Mutations in a minibinder against a bacterial polymerase beta nucleotidyltransferase domain-containing protein

Target sequence: MVYTIDELREFIEPIARKYRLRAVYLFGSYARNNATDSSDVDILVDREGSVIRSMFDMGGLYADLCDNIGREVDLVTTQTLEQKSTQERMPWFVDNLQKEKVKIYEQR

Starting binder sequence: SKAEEVKEYLKKAGESEEPGEYFLKAAKAMGLSEEELEKLEERIKKYEEGNPFISAKIAKFLYEKLLEFIEKEEKQ

Predicted complex (target, then binder):
């Protein structure tokens, strides 16, 4: 089953509000509009100013996303992308993500 | 309390540049099996190699185990 971006927004928005995320983006095959039945849902979250204070809260966010979307997701934060180690070890991943990401939620 | 100790380890993991020791302390405090600890150690190695997805996967794993742990303690 391949989701539409509108369906993903509907699944993600209540969770983004619960955690007070600043923004949520799709990347990967869904952002490129070439997802297949086997594609993961790739999600980038901006948690600046959110209620997430620990890796426990991150685990809860991840679990809620998987449950509400109904399948496993790949989750990364803008904080992780900004780490020097990530940029040094995976520069093409970081560059491609930044070019292709699609904002689906933004805190008002 | 044991659940609060685990949550404190997970808070320290989020504050640390080397969170692996805190992930392991949390897992050991919950009494995870040797198999579960080995799986966790393998994921920590991937995290140290710079895999950008692995910290959230570790967090979800430990979150779910903590919920199971709390449920078992409430039945005791």

All structures and binding effects described here are computed predictions, not measurements.

1. Binder Pro52 is mutated to Gln, Lys60 to Met and Tyr63 to Trp, all in helix 4. Pro52 contacts target Met90 and Phe93; Lys60 contacts target Tyr62, Ala63 and Cys66; and Tyr63 covers target Phe56, Gly59, Gly60 and Ala63. Predicted binding is far weaker than for the starting design, which remains the current lead. The variant cannot be placed reliably on the target, and no single mutation can be blamed.

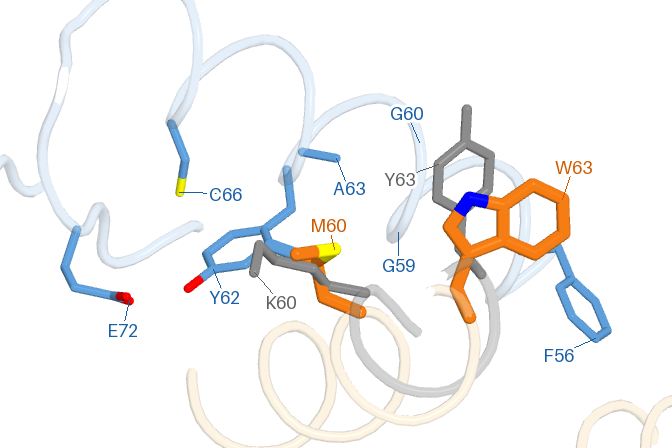
Lys60 to Met and Tyr63 to Trp near target Phe56 and Tyr62, with old side chains gray, new ones orange and target residues blue. The close-ups each come from a single predicted structure, whose polar contacts are dashed; the description keeps to bonds found in a majority of the models.

2. Binder Lys11 (helix 1) is mutated to Arg, with Ala59 to Ser and Leu66 to Glu (helix 4). Lys11 grazes target Arg53 and Ser54, Ala59 meets target Met55 and Met58, and Leu66 rests on target Phe56. Introducing these mutations is expected to lower binding sharply. No dependable binding geometry emerges, perhaps because polar groups now face hydrophobic target side chains.

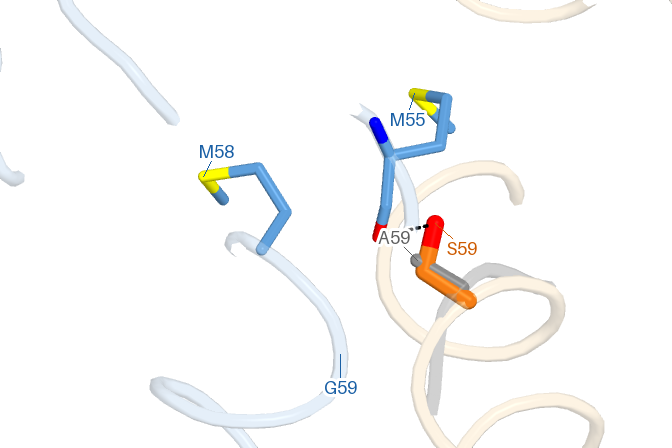
Ala59 to Ser beside target Met55, Met58 and Gly59.

3. Binder Leu10 is mutated to Phe, Tyr63 to Ala and Leu66 to Met. Leu10, in helix 1, touches target Met55 and shares a backbone hydrogen bond with it, and all the original residues contact target Phe56. The predicted consequence is greatly weakened binding. The bound arrangement is uncertain, but reshaping so much of the surface around target Phe56 may spoil the fit.

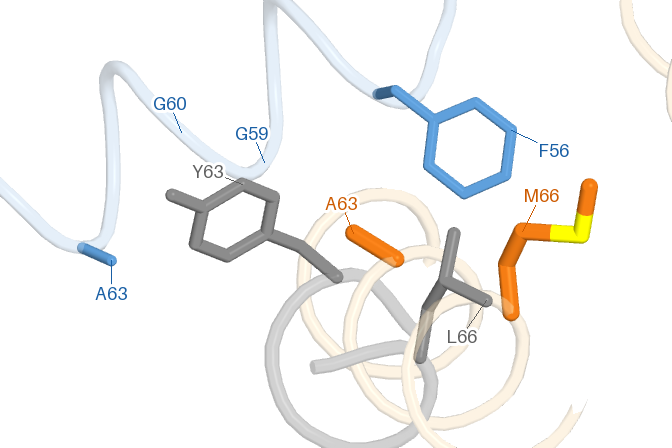
Tyr63 to Ala and Leu66 to Met near target Phe56, Gly59 and Gly60.

4. Binder Ala59, which sits against target Met55 and Met58, is mutated to Ser alone. The model suggests that this leaves affinity far lower than before. No reliable complex is obtained. A hydroxyl is probably costly to bury against methionines, which poorly replace its hydrogen bonds to water. This mutation could suffice to explain trial 2, although the others there may also be harmful.

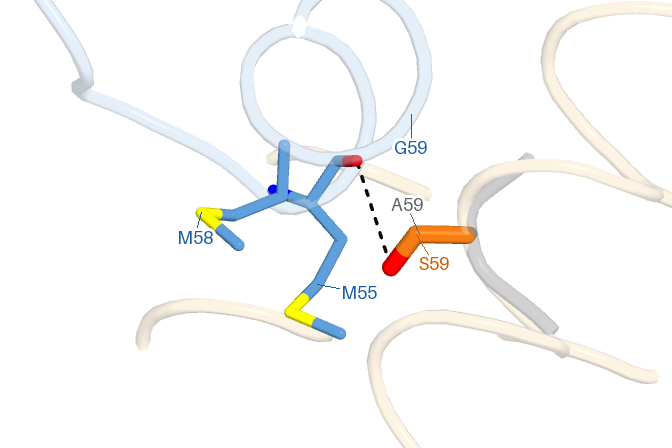
The single mutation Ala59 to Ser, with target Met55, Met58 and Gly59.

5. Binder Leu10 is mutated to Tyr, Glu48 to Asn and Phe53 to Asp. Leu10 contacts target Met55 and Phe56, the Glu48 backbone (helix 3) hydrogen-bonds to target Arg89, and Phe53 (helix 4) lies among target Phe27, Asp74, Val76 and Phe93. Modelled binding seems far weaker than for the current lead, and the new contacts cannot be assigned. Replacing an aromatic ring with a carboxylate beside target Asp74 is one plausible contributor.

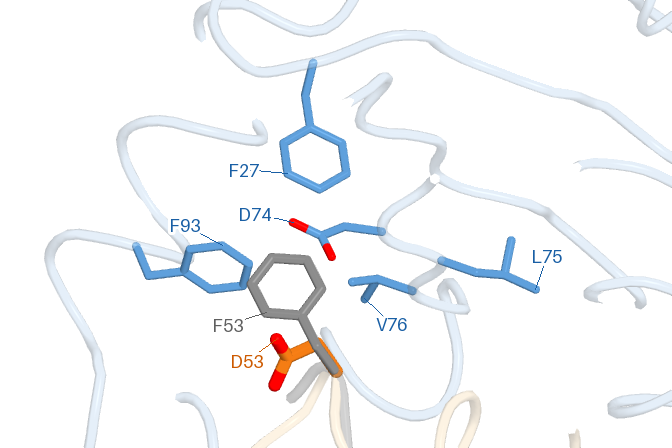
Phe53 to Asp among target Phe27, Asp74, Val76 and Phe93.

6. Binder Tyr63, lying over target Phe56, Gly59, Gly60 and Ala63, is mutated to Arg. Introducing Arg is predicted to raise binding greatly, and this variant becomes the current lead. Arg63 keeps these contacts except target Ala63 and forms no salt bridge. Binder Glu17, Phe53 and Leu67 now reach target Gln83, Leu75 and Phe56, respectively, while binder Lys7 leaves target Phe56 and binder Lys60 leaves target Cys66. A flexible chain may lie across the glycines more easily than a rigid ring, letting the binder settle differently.

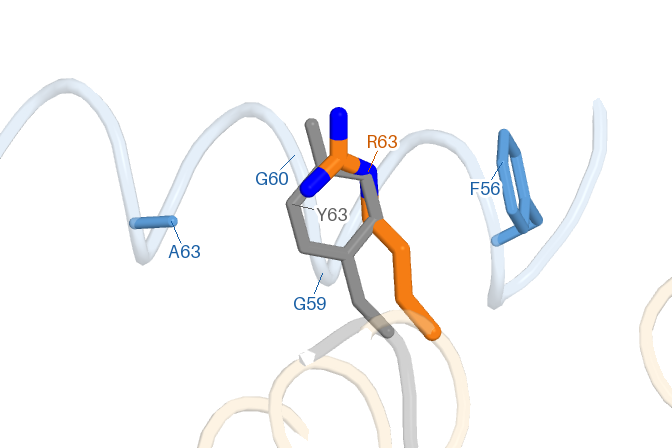
Tyr63 to Arg over target Phe56, Gly59, Gly60 and Ala63.

7. Binder Gly14, in helix 1 and in marginal contact with target Arg47 and Met55, is mutated to Ser. The computed consequence is much weaker binding. Ser14 meets target Ser54, and binder Leu10 gains packing against target Met55, so the contacts do not explain the loss. Close approach here may depend on having no side chain.

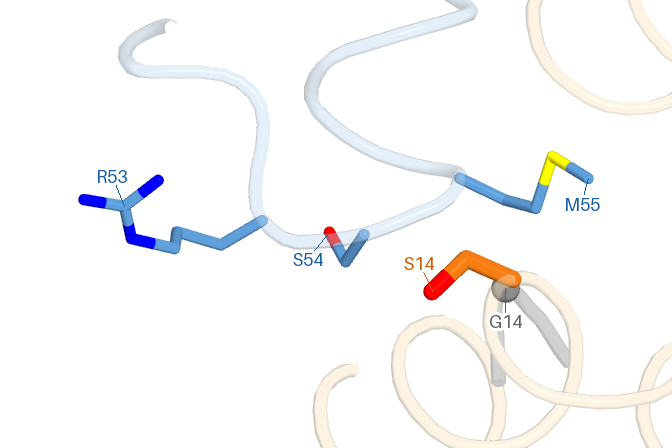
Gly14 to Ser near target Arg53, Ser54 and Met55.

8. Binder Glu38, in helix 3 with no persistent target contact, is mutated to Lys. The model suggests that affinity stays about where it was, and the mutation is not kept. Lys38 likewise stays off the target, which probably explains why the charge reversal is tolerated.

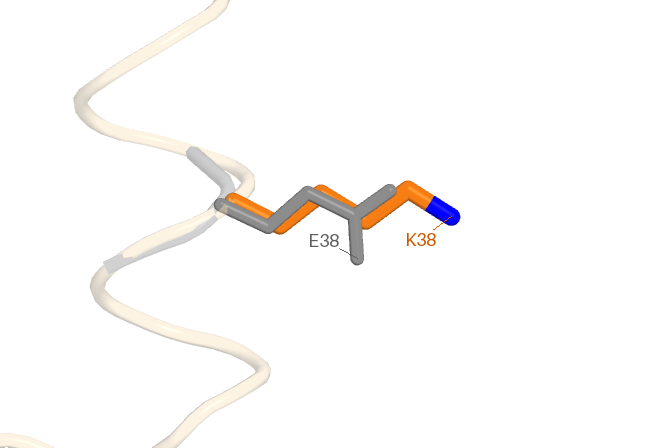
Glu38 to Lys, with no target residue close enough to draw.

9. Binder Phe53 is mutated to Trp, Ala59 to Ile and Arg63 to Ile. Phe53 contacts target Phe27, Asp74, Leu75, Val76 and Phe93; Ala59 contacts target Met55 and Met58; and Arg63 contacts target Phe56, Gly59 and Gly60. Predicted binding strength is far below that of the current lead. The variant finds no well-defined placement. Larger or branched side chains may crowd this face of helix 4, although their effects cannot be separated.

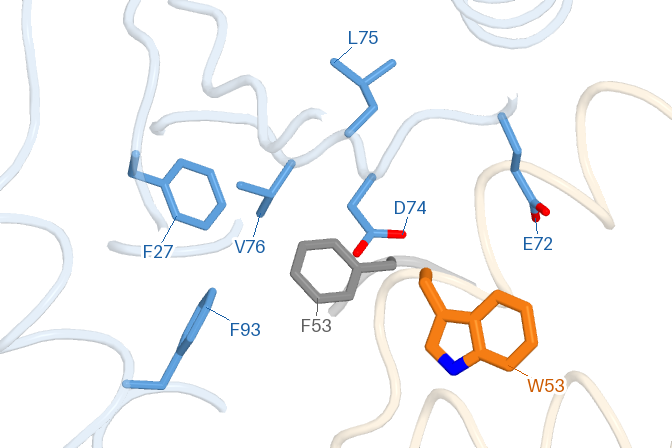
Phe53 to Trp near target Phe27, Asp74 and Phe93, with the variant laid onto the earlier design's pose.

10. Binder Lys57, in helix 4 against target Tyr62, is mutated to Arg. Introducing Arg is expected to leave binding essentially intact, and Lys is retained. Arg57 still touches target Tyr62, forms salt bridges with target Glu72 and Asp74, and hydrogen-bonds to the backbone of target Val73. The cost of removing water from these groups may offset the added interactions.

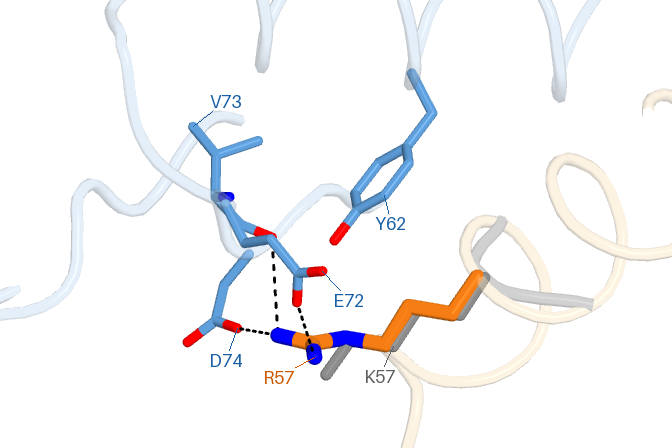
Lys57 to Arg beside target Tyr62, Glu72, Val73 and Asp74.

11. Binder Lys46, in helix 3 without a stable target partner, is mutated to Glu. The predicted consequence is preserved binding, and the current lead is unchanged. Glu46 gains no partner either, so charge here appears to matter little.

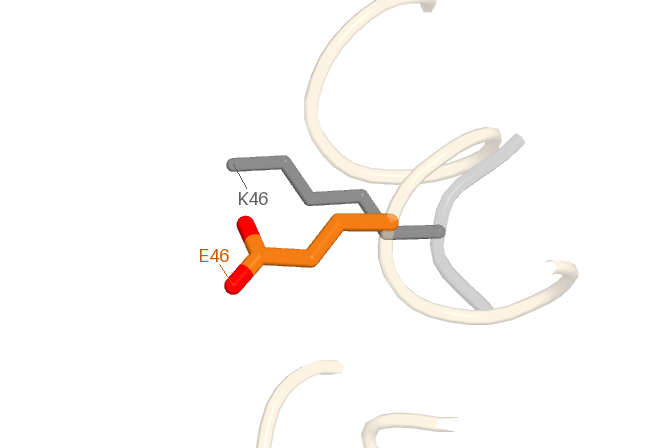
Lys46 to Glu, with no target residue near enough to show.

12. Binder Lys11, which only brushes target Arg53 and Ser54, is mutated to Asn. The model suggests that this leaves affinity lower than before. Asn11 makes the same faint contacts, so these offer no explanation. The lower helix propensity of Asn might unsettle helix 1 next to binder Leu10.

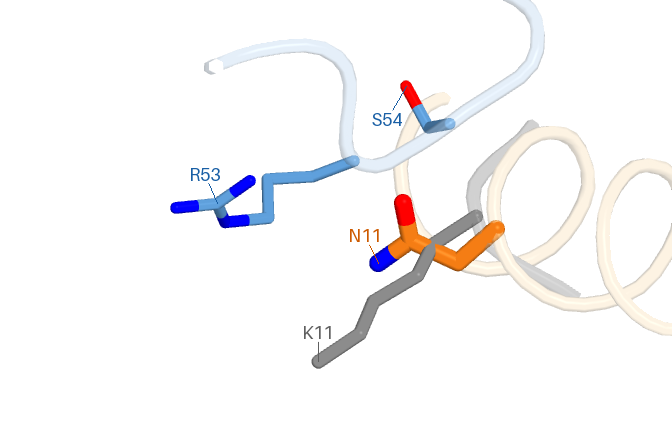
Lys11 to Asn near target Arg53 and Ser54.

13. Binder Glu41 is mutated to Lys, Phe53 to Lys and Arg63 back to Tyr. Glu41 (helix 3) has no lasting target contact, Phe53 occupies the patch around target Phe27 and Val76, and Arg63 covers target Phe56, Gly59 and Gly60. Computed binding seems far weaker than for the current lead. Lys41 remains free, while Lys53 forms salt bridges with target Asp42 and Asp74 but loses target Leu75 and Val76. Tyr63 resumes its original contacts, and binder Glu17 and Leu67 lose those gained in trial 6. Both the lost aromatic packing and the reversion probably contribute.

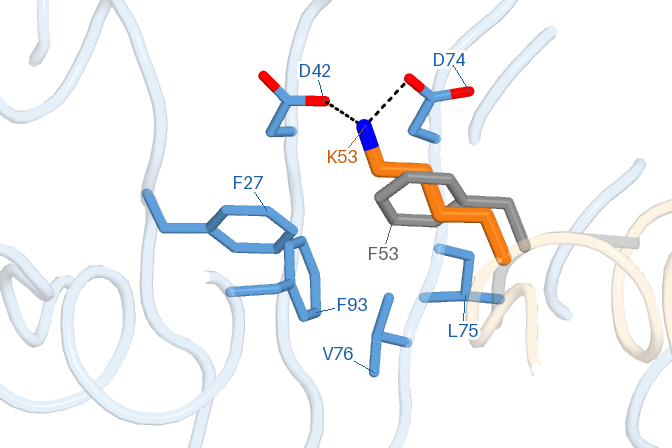
Phe53 to Lys among target Phe27, Asp42, Asp74, Val76 and Phe93.

14. Binder Ala29 (helix 2) is mutated to Val, with Pro52 to Ile and Ser55 to Leu (helix 4). Ala29 has no regular target contact, Pro52 meets target Met90 and Phe93, and Ser55 scarcely reaches target Met55. Introducing these mutations is predicted to raise binding, and all three enter the current lead. Ile52 contacts target Thr80 and Met90, Leu55 rests against target Met55, and Val29 stays off the interface, while binder Phe53 loses target Leu75. Fuller hydrophobic packing is a likely cause, but no mutation is tested alone.

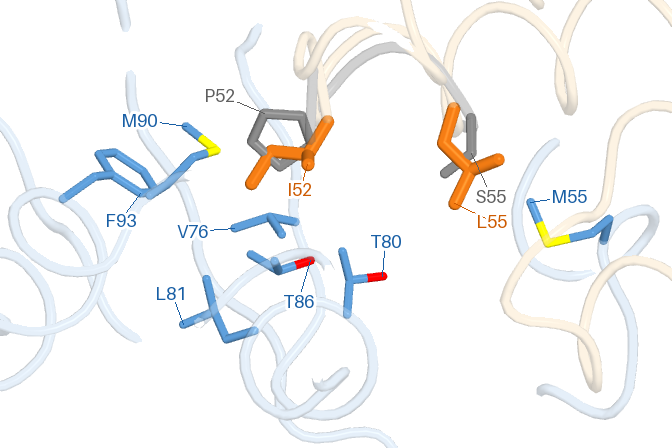
Pro52 to Ile and Ser55 to Leu near target Met55, Thr80, Met90 and Phe93.

15. Binder Leu10 is mutated to Met, Ala13 to Phe and Glu49 to Tyr. Leu10 contacts target Phe56 and hydrogen-bonds to the target Met55 backbone, Ala13 (helix 1) grazes that methionine, and Glu49 (helix 3) grazes target Arg89. The modelled consequence is greatly weakened binding. Met10 keeps the interactions of Leu10, both Met10 and Phe13 press against target Met55, and Tyr49 makes no sustained contact. Extra bulk may overfill the space around this methionine, though the contacts alone do not account for the loss.

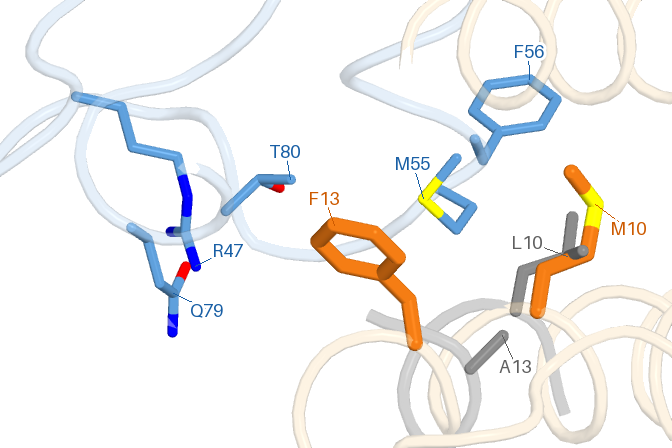
Leu10 to Met and Ala13 to Phe near target Arg47, Met55 and Phe56.

16. Binder Phe53, in contact with target Phe27, Asp74, Val76 and Phe93, is mutated to Tyr. The model suggests that affinity remains about where it was, and Phe is retained. Tyr53 has the same partners, implying that the ring supplies the interaction and the hydroxyl adds little.

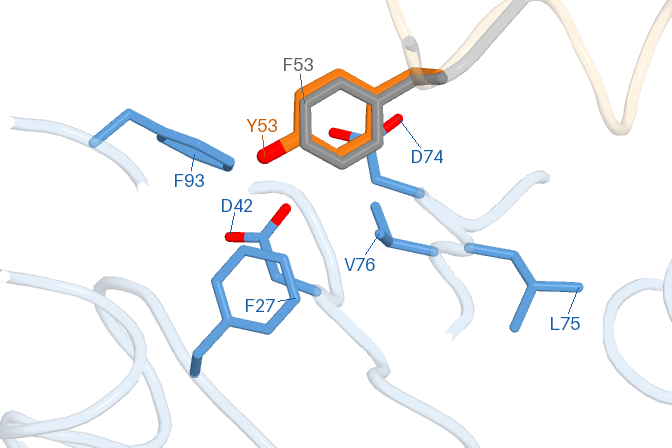
Phe53 to Tyr among target Phe27, Asp74, Val76 and Phe93.

The best design overall comes from trial 14. It carries Ala29 to Val, Pro52 to Ile, Ser55 to Leu and Tyr63 to Arg, and is predicted to bind far better than the starting design, through a confidently modelled interface.

Final binder sequence: SKAEEVKEYLKKAGESEEPGEYFLKAAKVMGLSEEELEKLEERIKKYEEGNIFILAKIAKFLREKLLEFIEKEEKQ

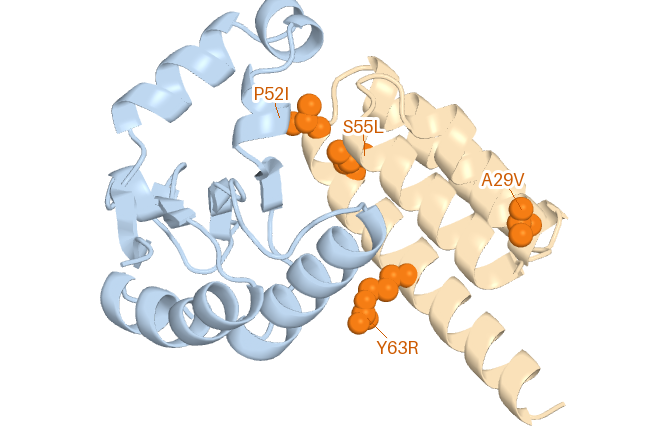
The final complex, with the target pale blue, the binder pale orange and side chains that differ from the start as orange spheres.

The predictions favor a closely fitted, largely hydrophobic interface carried by binder helix 4. Target Met55 is surrounded by binder Phe23, Leu55 and Ala59 and shares a backbone hydrogen bond with binder Leu10, while target Phe56 is covered by binder Leu10, Leu66 and Leu67. Binder position 53 suits Phe or Tyr against target Phe27, Val76 and Phe93, and binder position 63 strongly prefers Arg to Tyr over target Gly59 and Gly60. Aliphatic residues at binder positions 52 and 55 are favored as a set with Val29, and either Lys or Arg serves at position 57, beside target Tyr62 and Glu72.

The predictions also favor keeping binder Gly14 and Ala59, where even Ser is very costly, and avoiding Asn at position 11. Combined mutations argue, less directly, against charge at binder position 53 and against extra bulk in helix 1 beside target Met55. Neither added salt bridges at binder position 57 nor charge reversals away from the interface bring a predicted gain.